The target was an MPN domain-containing protein, of which the sequence shown may represent a single domain. Its binding site consisted largely of loops: one stretch offered a nonpolar surface, while another combined acidic residues with a short strand.

Target sequence: MPVHEGHRSRKKEQFRAHGLDAFADHEVLELLLYYAVPRQDTNPIAHRLMEKFGSLDAVFAADRAALEEVEGIGENASTLISLMFPMMRRIRASSGAHETILSDTEQAGAYFLDLFLGEREEKLYEACLDAKGRLLECHLVAEGDTESVQLNMRKIVENALKCGASSVLLSHNHPSGVALPSPADNATTLSVFDALRTVGVELADHIIVADDDFVSLRHNGLLPERKGNGYGI

The starting design was a helical minibinder of 76 residues: DRARLALRFMELLYLFLQGEGTEETAREVWRAMRALARLEGEEYEGPEPETLEEAYRQAKEFYLDNYGGKHRKRRR

In this design, Leu7, Met10, Leu13, Tyr14 and Leu17 of the first helix covered target Val178, Leu180 to Pro183, and Leu222. The third helix supplied Tyr63 and Tyr67, and the fourth met target Asp212 to Phe214 and His219. All structures and binding effects described here were computed, not measured. Each variant was built from, and compared with, the best design at that point, termed the incumbent; changes always refer to the binder.

## Variant 1: p.Tyr14Glu

For p.Tyr14Glu, the predicted verdict on binding was strongly unfavorable. Binder Tyr14 had rested against target Leu180, Ser182 and Pro183, whereas the variant could not be placed reliably. A carboxylate was probably a poor substitute for a ring on this largely nonpolar patch.

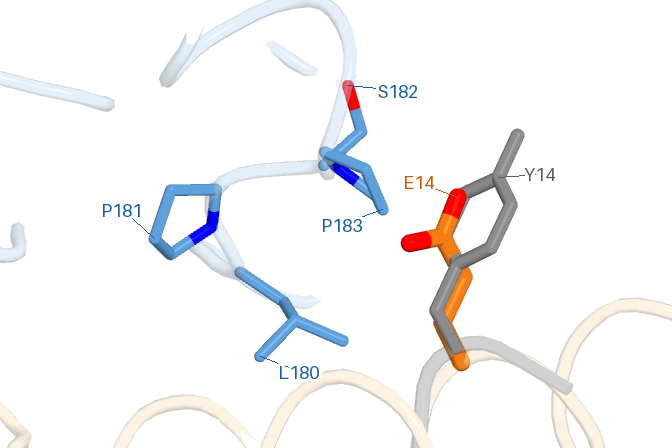
Binder p.Tyr14Glu, with the old side chain in gray, the new in orange and target Leu180 to Pro183 in blue. These views use one predicted model apiece and draw its polar contacts as dashes; the text goes by what most predictions agree on, which may be fewer bonds.

## Variant 2: p.Tyr63Glu

With p.Tyr63Glu, the binder was expected to bind far less avidly. Its tyrosine had contacted target Val178, Ala179, Leu180 and Val215 and hydrogen-bonded to the Ala179 backbone. No convincing complex emerged with glutamate, which presumably could not reproduce this combination of broad packing and a well-placed hydroxyl.

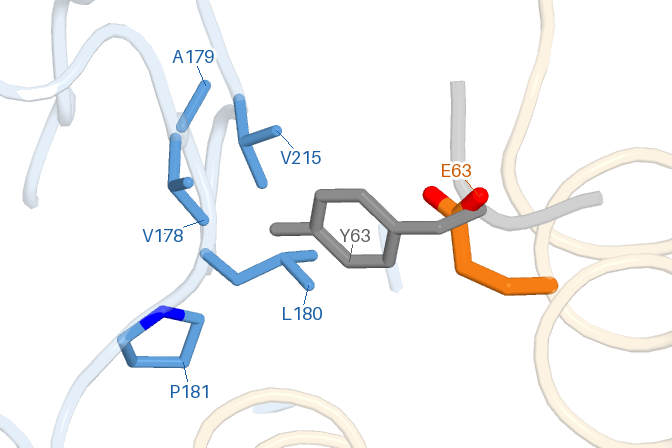
Binder p.Tyr63Glu beside target Val178 to Pro181 and Val215.

## Variant 3: p.Tyr14Asp

Introducing p.Tyr14Asp was predicted to make binding much weaker. The ring that had covered target Leu180, Ser182 and Pro183 was gone, and the binding mode became uncertain. Like glutamate, the shorter aspartate seemed to add a charge that is costly to bury while removing packing surface.

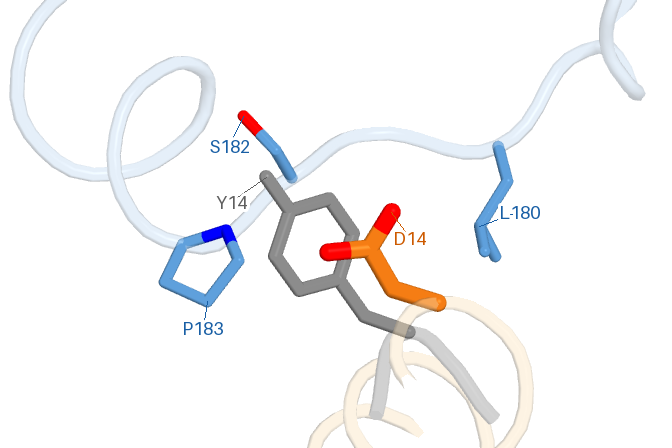
Binder p.Tyr14Asp with target Leu180, Ser182 and Pro183.

## Variant 4: p.Tyr67Thr/p.Lys70Tyr

In short, p.Tyr67Thr/p.Lys70Tyr gave much worse predicted binding. Binder Tyr67 had packed against target Asn220, and binder Lys70 had formed a salt bridge with target Asp212 and touched Asp213. Without a dependable model of the variant, the loss could not be assigned to either change.

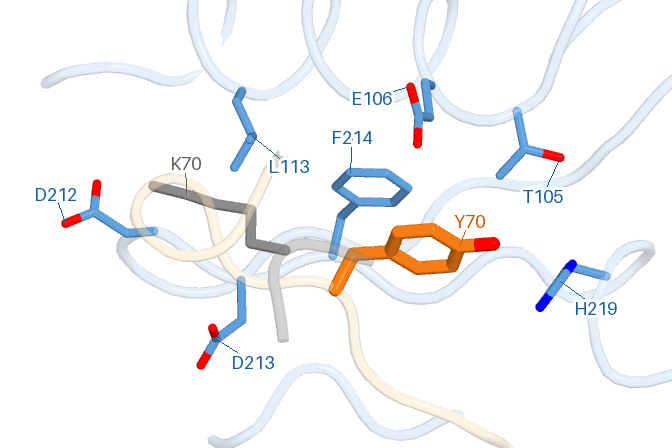
Binder p.Lys70Tyr among target residues including Leu113, Asp212, Asp213 and Phe214.

## Variant 5: p.Lys70Val

The p.Lys70Val change appeared to improve modelled binding. Valine gave up the salt bridge and hydrogen bond to target Asp212, kept its backbone hydrogen bond to Asp213, and added packing against Phe214. Nonpolar contact may have more than repaid the loss of an exposed ion pair. This variant became the incumbent.

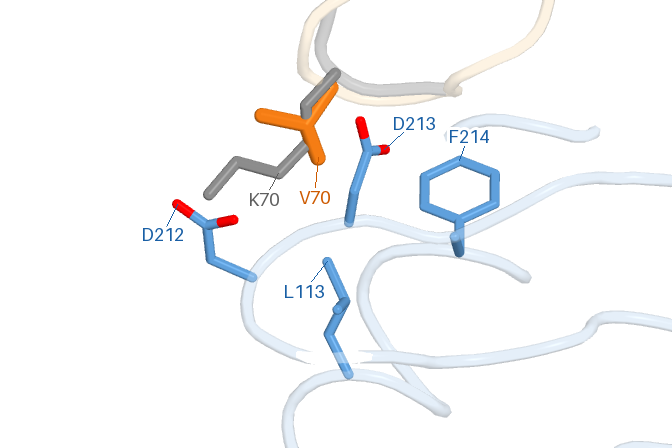
Binder p.Lys70Val with target Leu113 and Asp212 to Phe214.

## Variant 6: p.Tyr63Ile/p.Asn66His

In the p.Tyr63Ile/p.Asn66His variant, predicted recognition of the target was far poorer than in the incumbent. No reliable arrangement was obtained. Isoleucine lacked the hydroxyl that had reached target Ala179, whereas binder Asn66 had only grazed target Asn220. Loss of the tyrosine was a plausible cause, but the two changes were not separated.

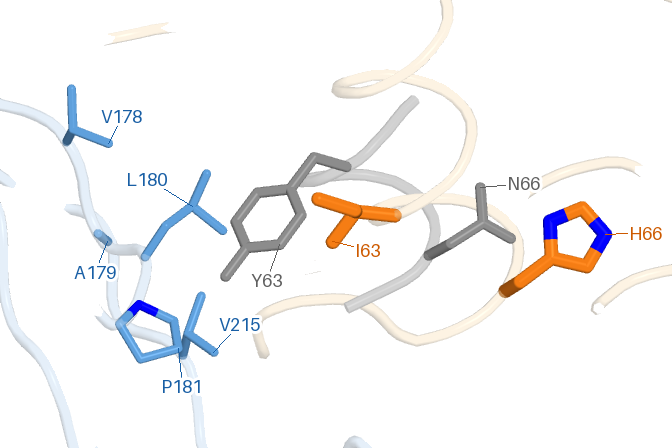
Binder p.Tyr63Ile/p.Asn66His with target Val178 to Pro181 and Val215.

## Variant 7: p.Gly68Thr/p.Val70Lys

For p.Gly68Thr/p.Val70Lys, the computed verdict was favorable, and both changes were carried forward. Gly68, in a binder loop, had scarcely met the target; threonine packed against target Asp213 and hydrogen-bonded to it. The restored lysine regained its salt bridge with target Asp212 and touched Leu113. Elsewhere, binder Glu11 reached target Pro183 and Asn186, while binder Leu17, Lys60 and Tyr63 lost some packing.

The new incumbent differed from the start only at position 68, which pointed to threonine as the source of the gain, probably because its hydroxyl suited the target carboxylate.

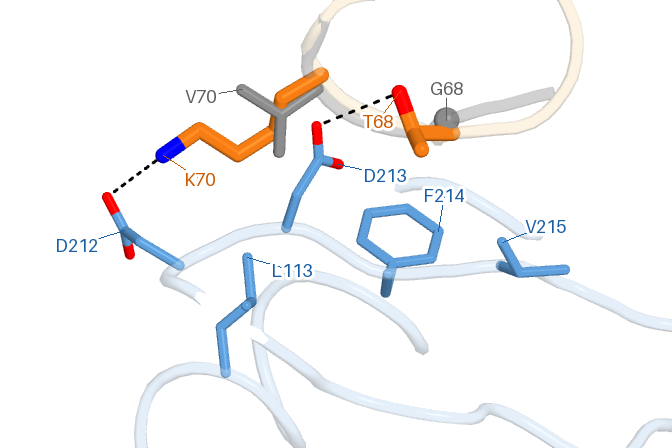
Binder p.Gly68Thr/p.Val70Lys with target Leu113 and Asp212 to Val215.

## Variant 8: p.Gln18Glu

With p.Gln18Glu, the binder was expected to bind much as before, and the change was not kept. Glutamine in the first helix had only brushed target Ser176 and Val178; glutamate hydrogen-bonded to the former and packed against the latter. The cost of partly desolvating its charge may have offset these contacts.

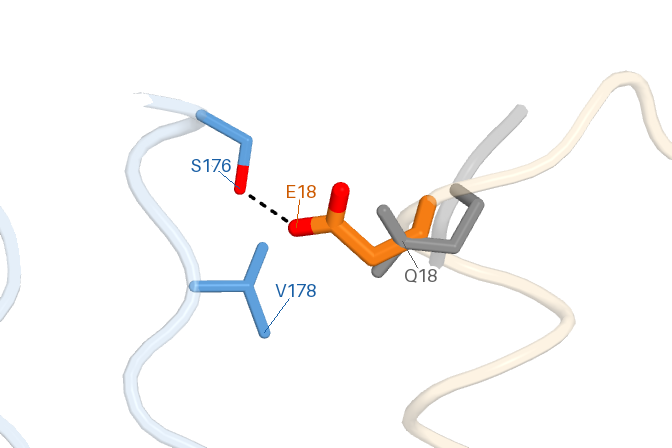
Binder p.Gln18Glu beside target Ser176 and Val178.

## Variant 9: p.His71Arg

Introducing p.His71Arg made little difference to predicted binding, so the incumbent stood. Histidine in the fourth helix had hydrogen-bonded to target Asp213; arginine instead contacted Leu113 and formed salt bridges with Asp114 and Asp212. The binder also shifted, gaining contacts through its Leu17, Lys60 and Thr68 but losing others through Met10 and Glu11. These effects apparently cancelled.

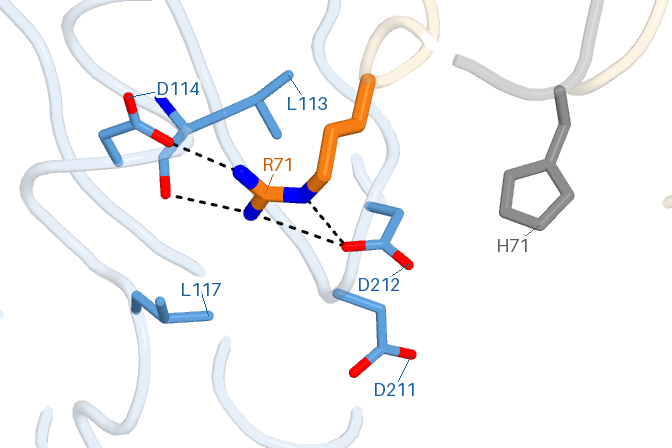
Binder p.His71Arg near target Leu113, Asp114 and Asp212, with the old binder superimposed on the new pose.

## Variant 10: p.Ala6Leu

In brief, p.Ala6Leu gave better predicted binding and was retained. Alanine in the first helix had made no consistent contact, whereas leucine reached target Asn220. The longer side chain probably extended the packed surface enough to outweigh the loss of contacts from binder Glu11 to target Pro183 and Asn186, and from binder Tyr14 to target Leu180.

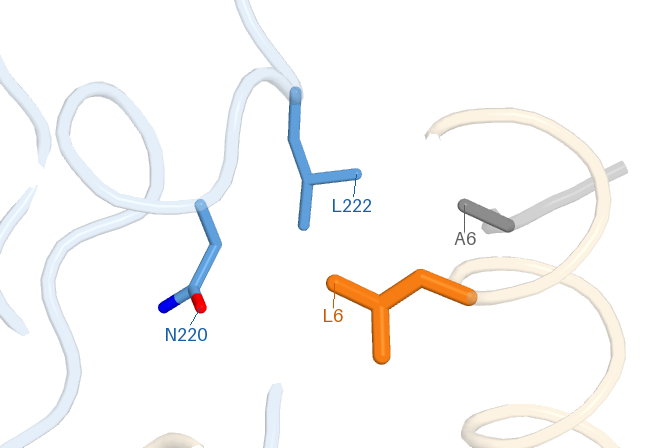
Binder p.Ala6Leu beside target Asn220 and Leu222.

## Variant 11: p.Tyr63Lys

The p.Tyr63Lys change appeared to impair modelled binding severely. Tyrosine had lain against target Val178 to Leu180 and bonded to the Ala179 backbone; lysine yielded no trustworthy complex. Since both charges fared badly here, the position seemed to need the ring and its hydroxyl.

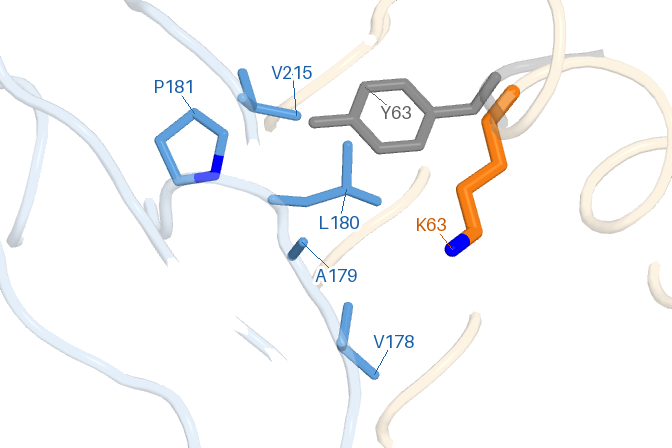
Binder p.Tyr63Lys with target Val178 to Pro181 and Val215.

## Variant 12: p.Tyr14Val

In the p.Tyr14Val variant, computed recognition was far poorer than in the incumbent. Valine touched target Leu180 but lost the tyrosine's contacts with Ser182 and Pro183. Nonpolar character alone seemed insufficient, perhaps because a short, branched side chain could not reach the proline.

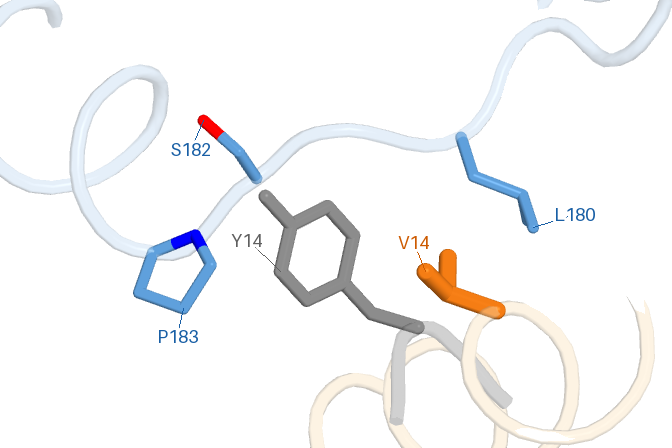
Binder p.Tyr14Val with target Leu180, Ser182 and Pro183.

## Variant 13: p.Lys70Arg

For p.Lys70Arg, the predicted verdict was neutral, and lysine stayed. Arginine preserved the backbone hydrogen bond to target Asp213, but neither the packing there nor the salt bridge with Asp212. As with valine, this suggested that the ion pair was dispensable.

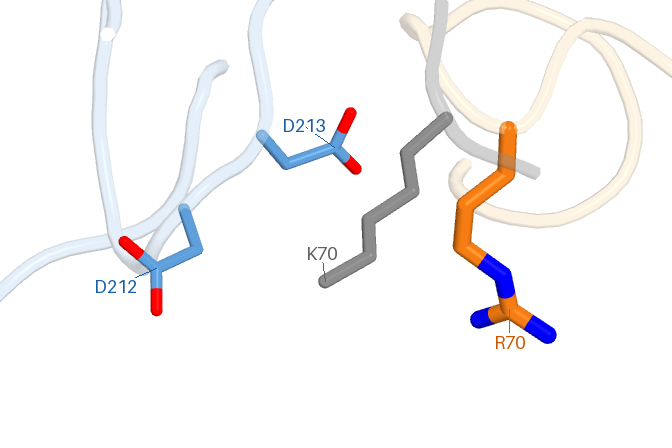
Binder p.Lys70Arg beside target Asp212 and Asp213.

## Variant 14: p.Ala3Glu/p.Leu17His

With p.Ala3Glu/p.Leu17His, the binder was expected to bind about as avidly as before, and neither change was adopted. In the first helix, Glu3 packed against target Gly221, which alanine had hardly reached, while His17 loosened the leucine's contact with target Val178. The changes may have balanced, or each may have mattered little.

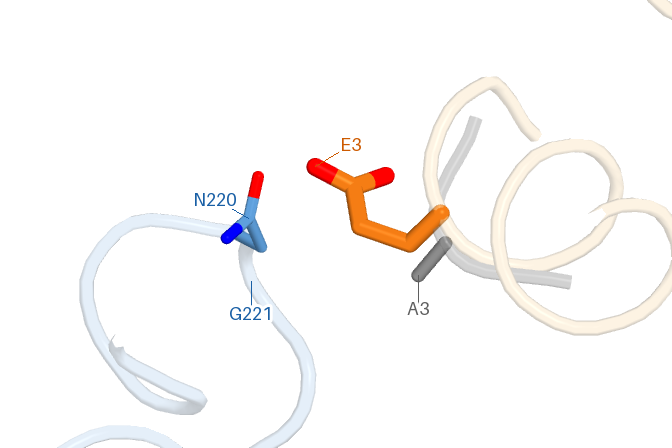
Binder p.Ala3Glu beside target Asn220 and Gly221.

## Variant 15: p.Leu64Trp

Introducing p.Leu64Trp was predicted to weaken binding. Leucine in the third helix had only skirted target Val178 and Asp213, whereas tryptophan hydrogen-bonded to Asp213. Binder Lys70 also gained a hydrogen bond to target Asp212, and binder Arg72 a salt bridge with target Glu106. These added contacts did not explain the decline.

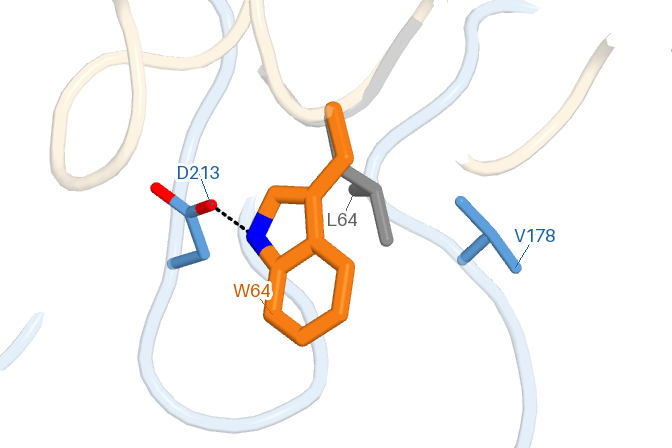
Binder p.Leu64Trp with target Val178 and Asp213.

## Variant 16: p.Tyr14His/p.Leu52Val

In short, p.Tyr14His/p.Leu52Val left predicted binding essentially unchanged and was not kept. Histidine maintained the tyrosine's packing against target Ser182 and Pro183, while binder position 52, in the third helix, made no lasting contact in either form. Although the changes were paired, the result suggested that another flat ring could serve at position 14.

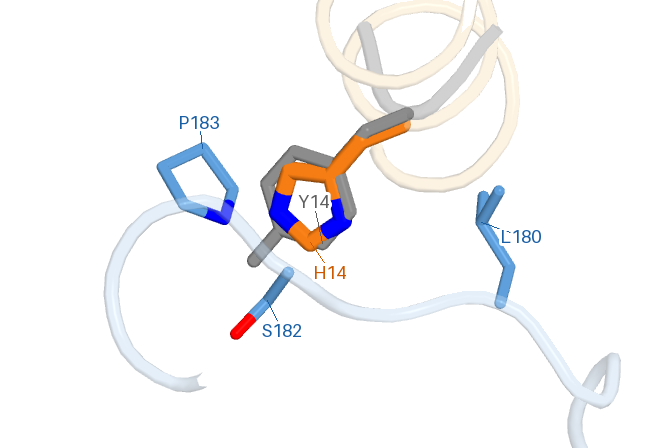
Binder p.Tyr14His with target Leu180, Ser182 and Pro183.

## Variant 17: p.Thr68Lys

The p.Thr68Lys change appeared to impair computed binding greatly. Threonine had packed against and hydrogen-bonded to target Asp213, but the lysine variant could not be positioned with confidence. Despite its complementary charge, lysine may have been too long for this loop position.

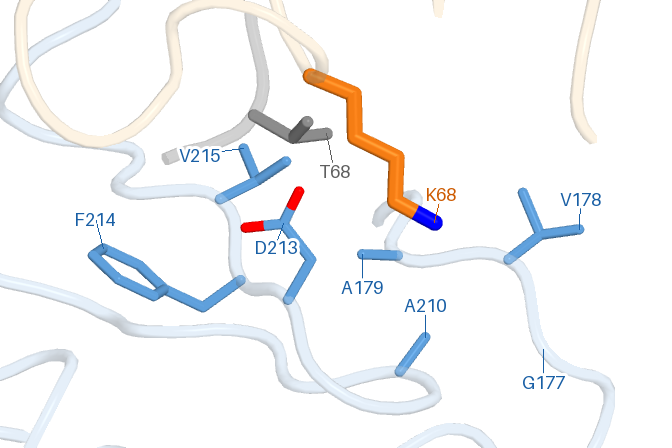
Binder p.Thr68Lys among target residues including Val178 and Asp213 to Val215.

## The resulting design

The best design was variant 10, which differed from the start by p.Ala6Leu/p.Gly68Thr. It was predicted to bind far better than the start, through a confidently modelled interface.

Its sequence was: DRARLLLRFMELLYLFLQGEGTEETAREVWRAMRALARLEGEEYEGPEPETLEEAYRQAKEFYLDNYTGKHRKRRR

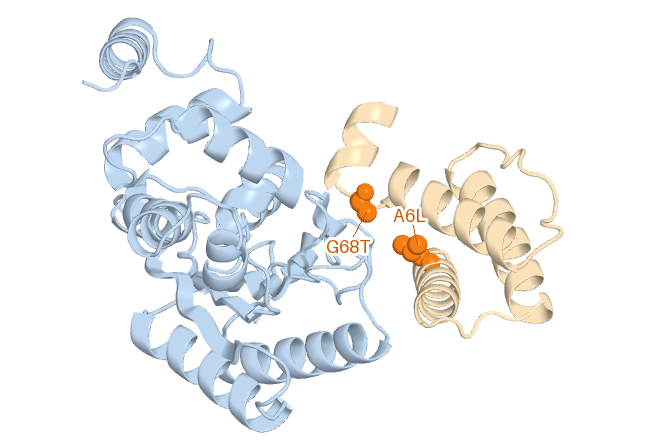
The whole complex, with the target in pale blue, the binder in pale orange and binder Leu6 and Thr68 as orange spheres.

Overall, the predictions favored a nonpolar first-helix face, with binder Leu7, Met10, Leu13 and Leu17 covering target Val178, Leu180, Pro181 and Leu222, and binder Leu6 extending it to target Asn220. They favored a flat ring at binder position 14 against target Pro183, and tyrosine at position 63 to pack along the loop and bond to target Ala179. At the acidic stretch they favored a compact hydrogen-bond donor, binder Thr68, facing target Asp213, alongside backbone hydrogen bonds from binder positions 69 and 70; the latter accommodated lysine, arginine or valine.

The substitutions to avoid, according to these predictions, were acids or valine at position 14, either charge at 63, tryptophan at 64 and lysine at 68. Additional polar contacts at the margins, from positions 18 and 71, brought no predicted advantage.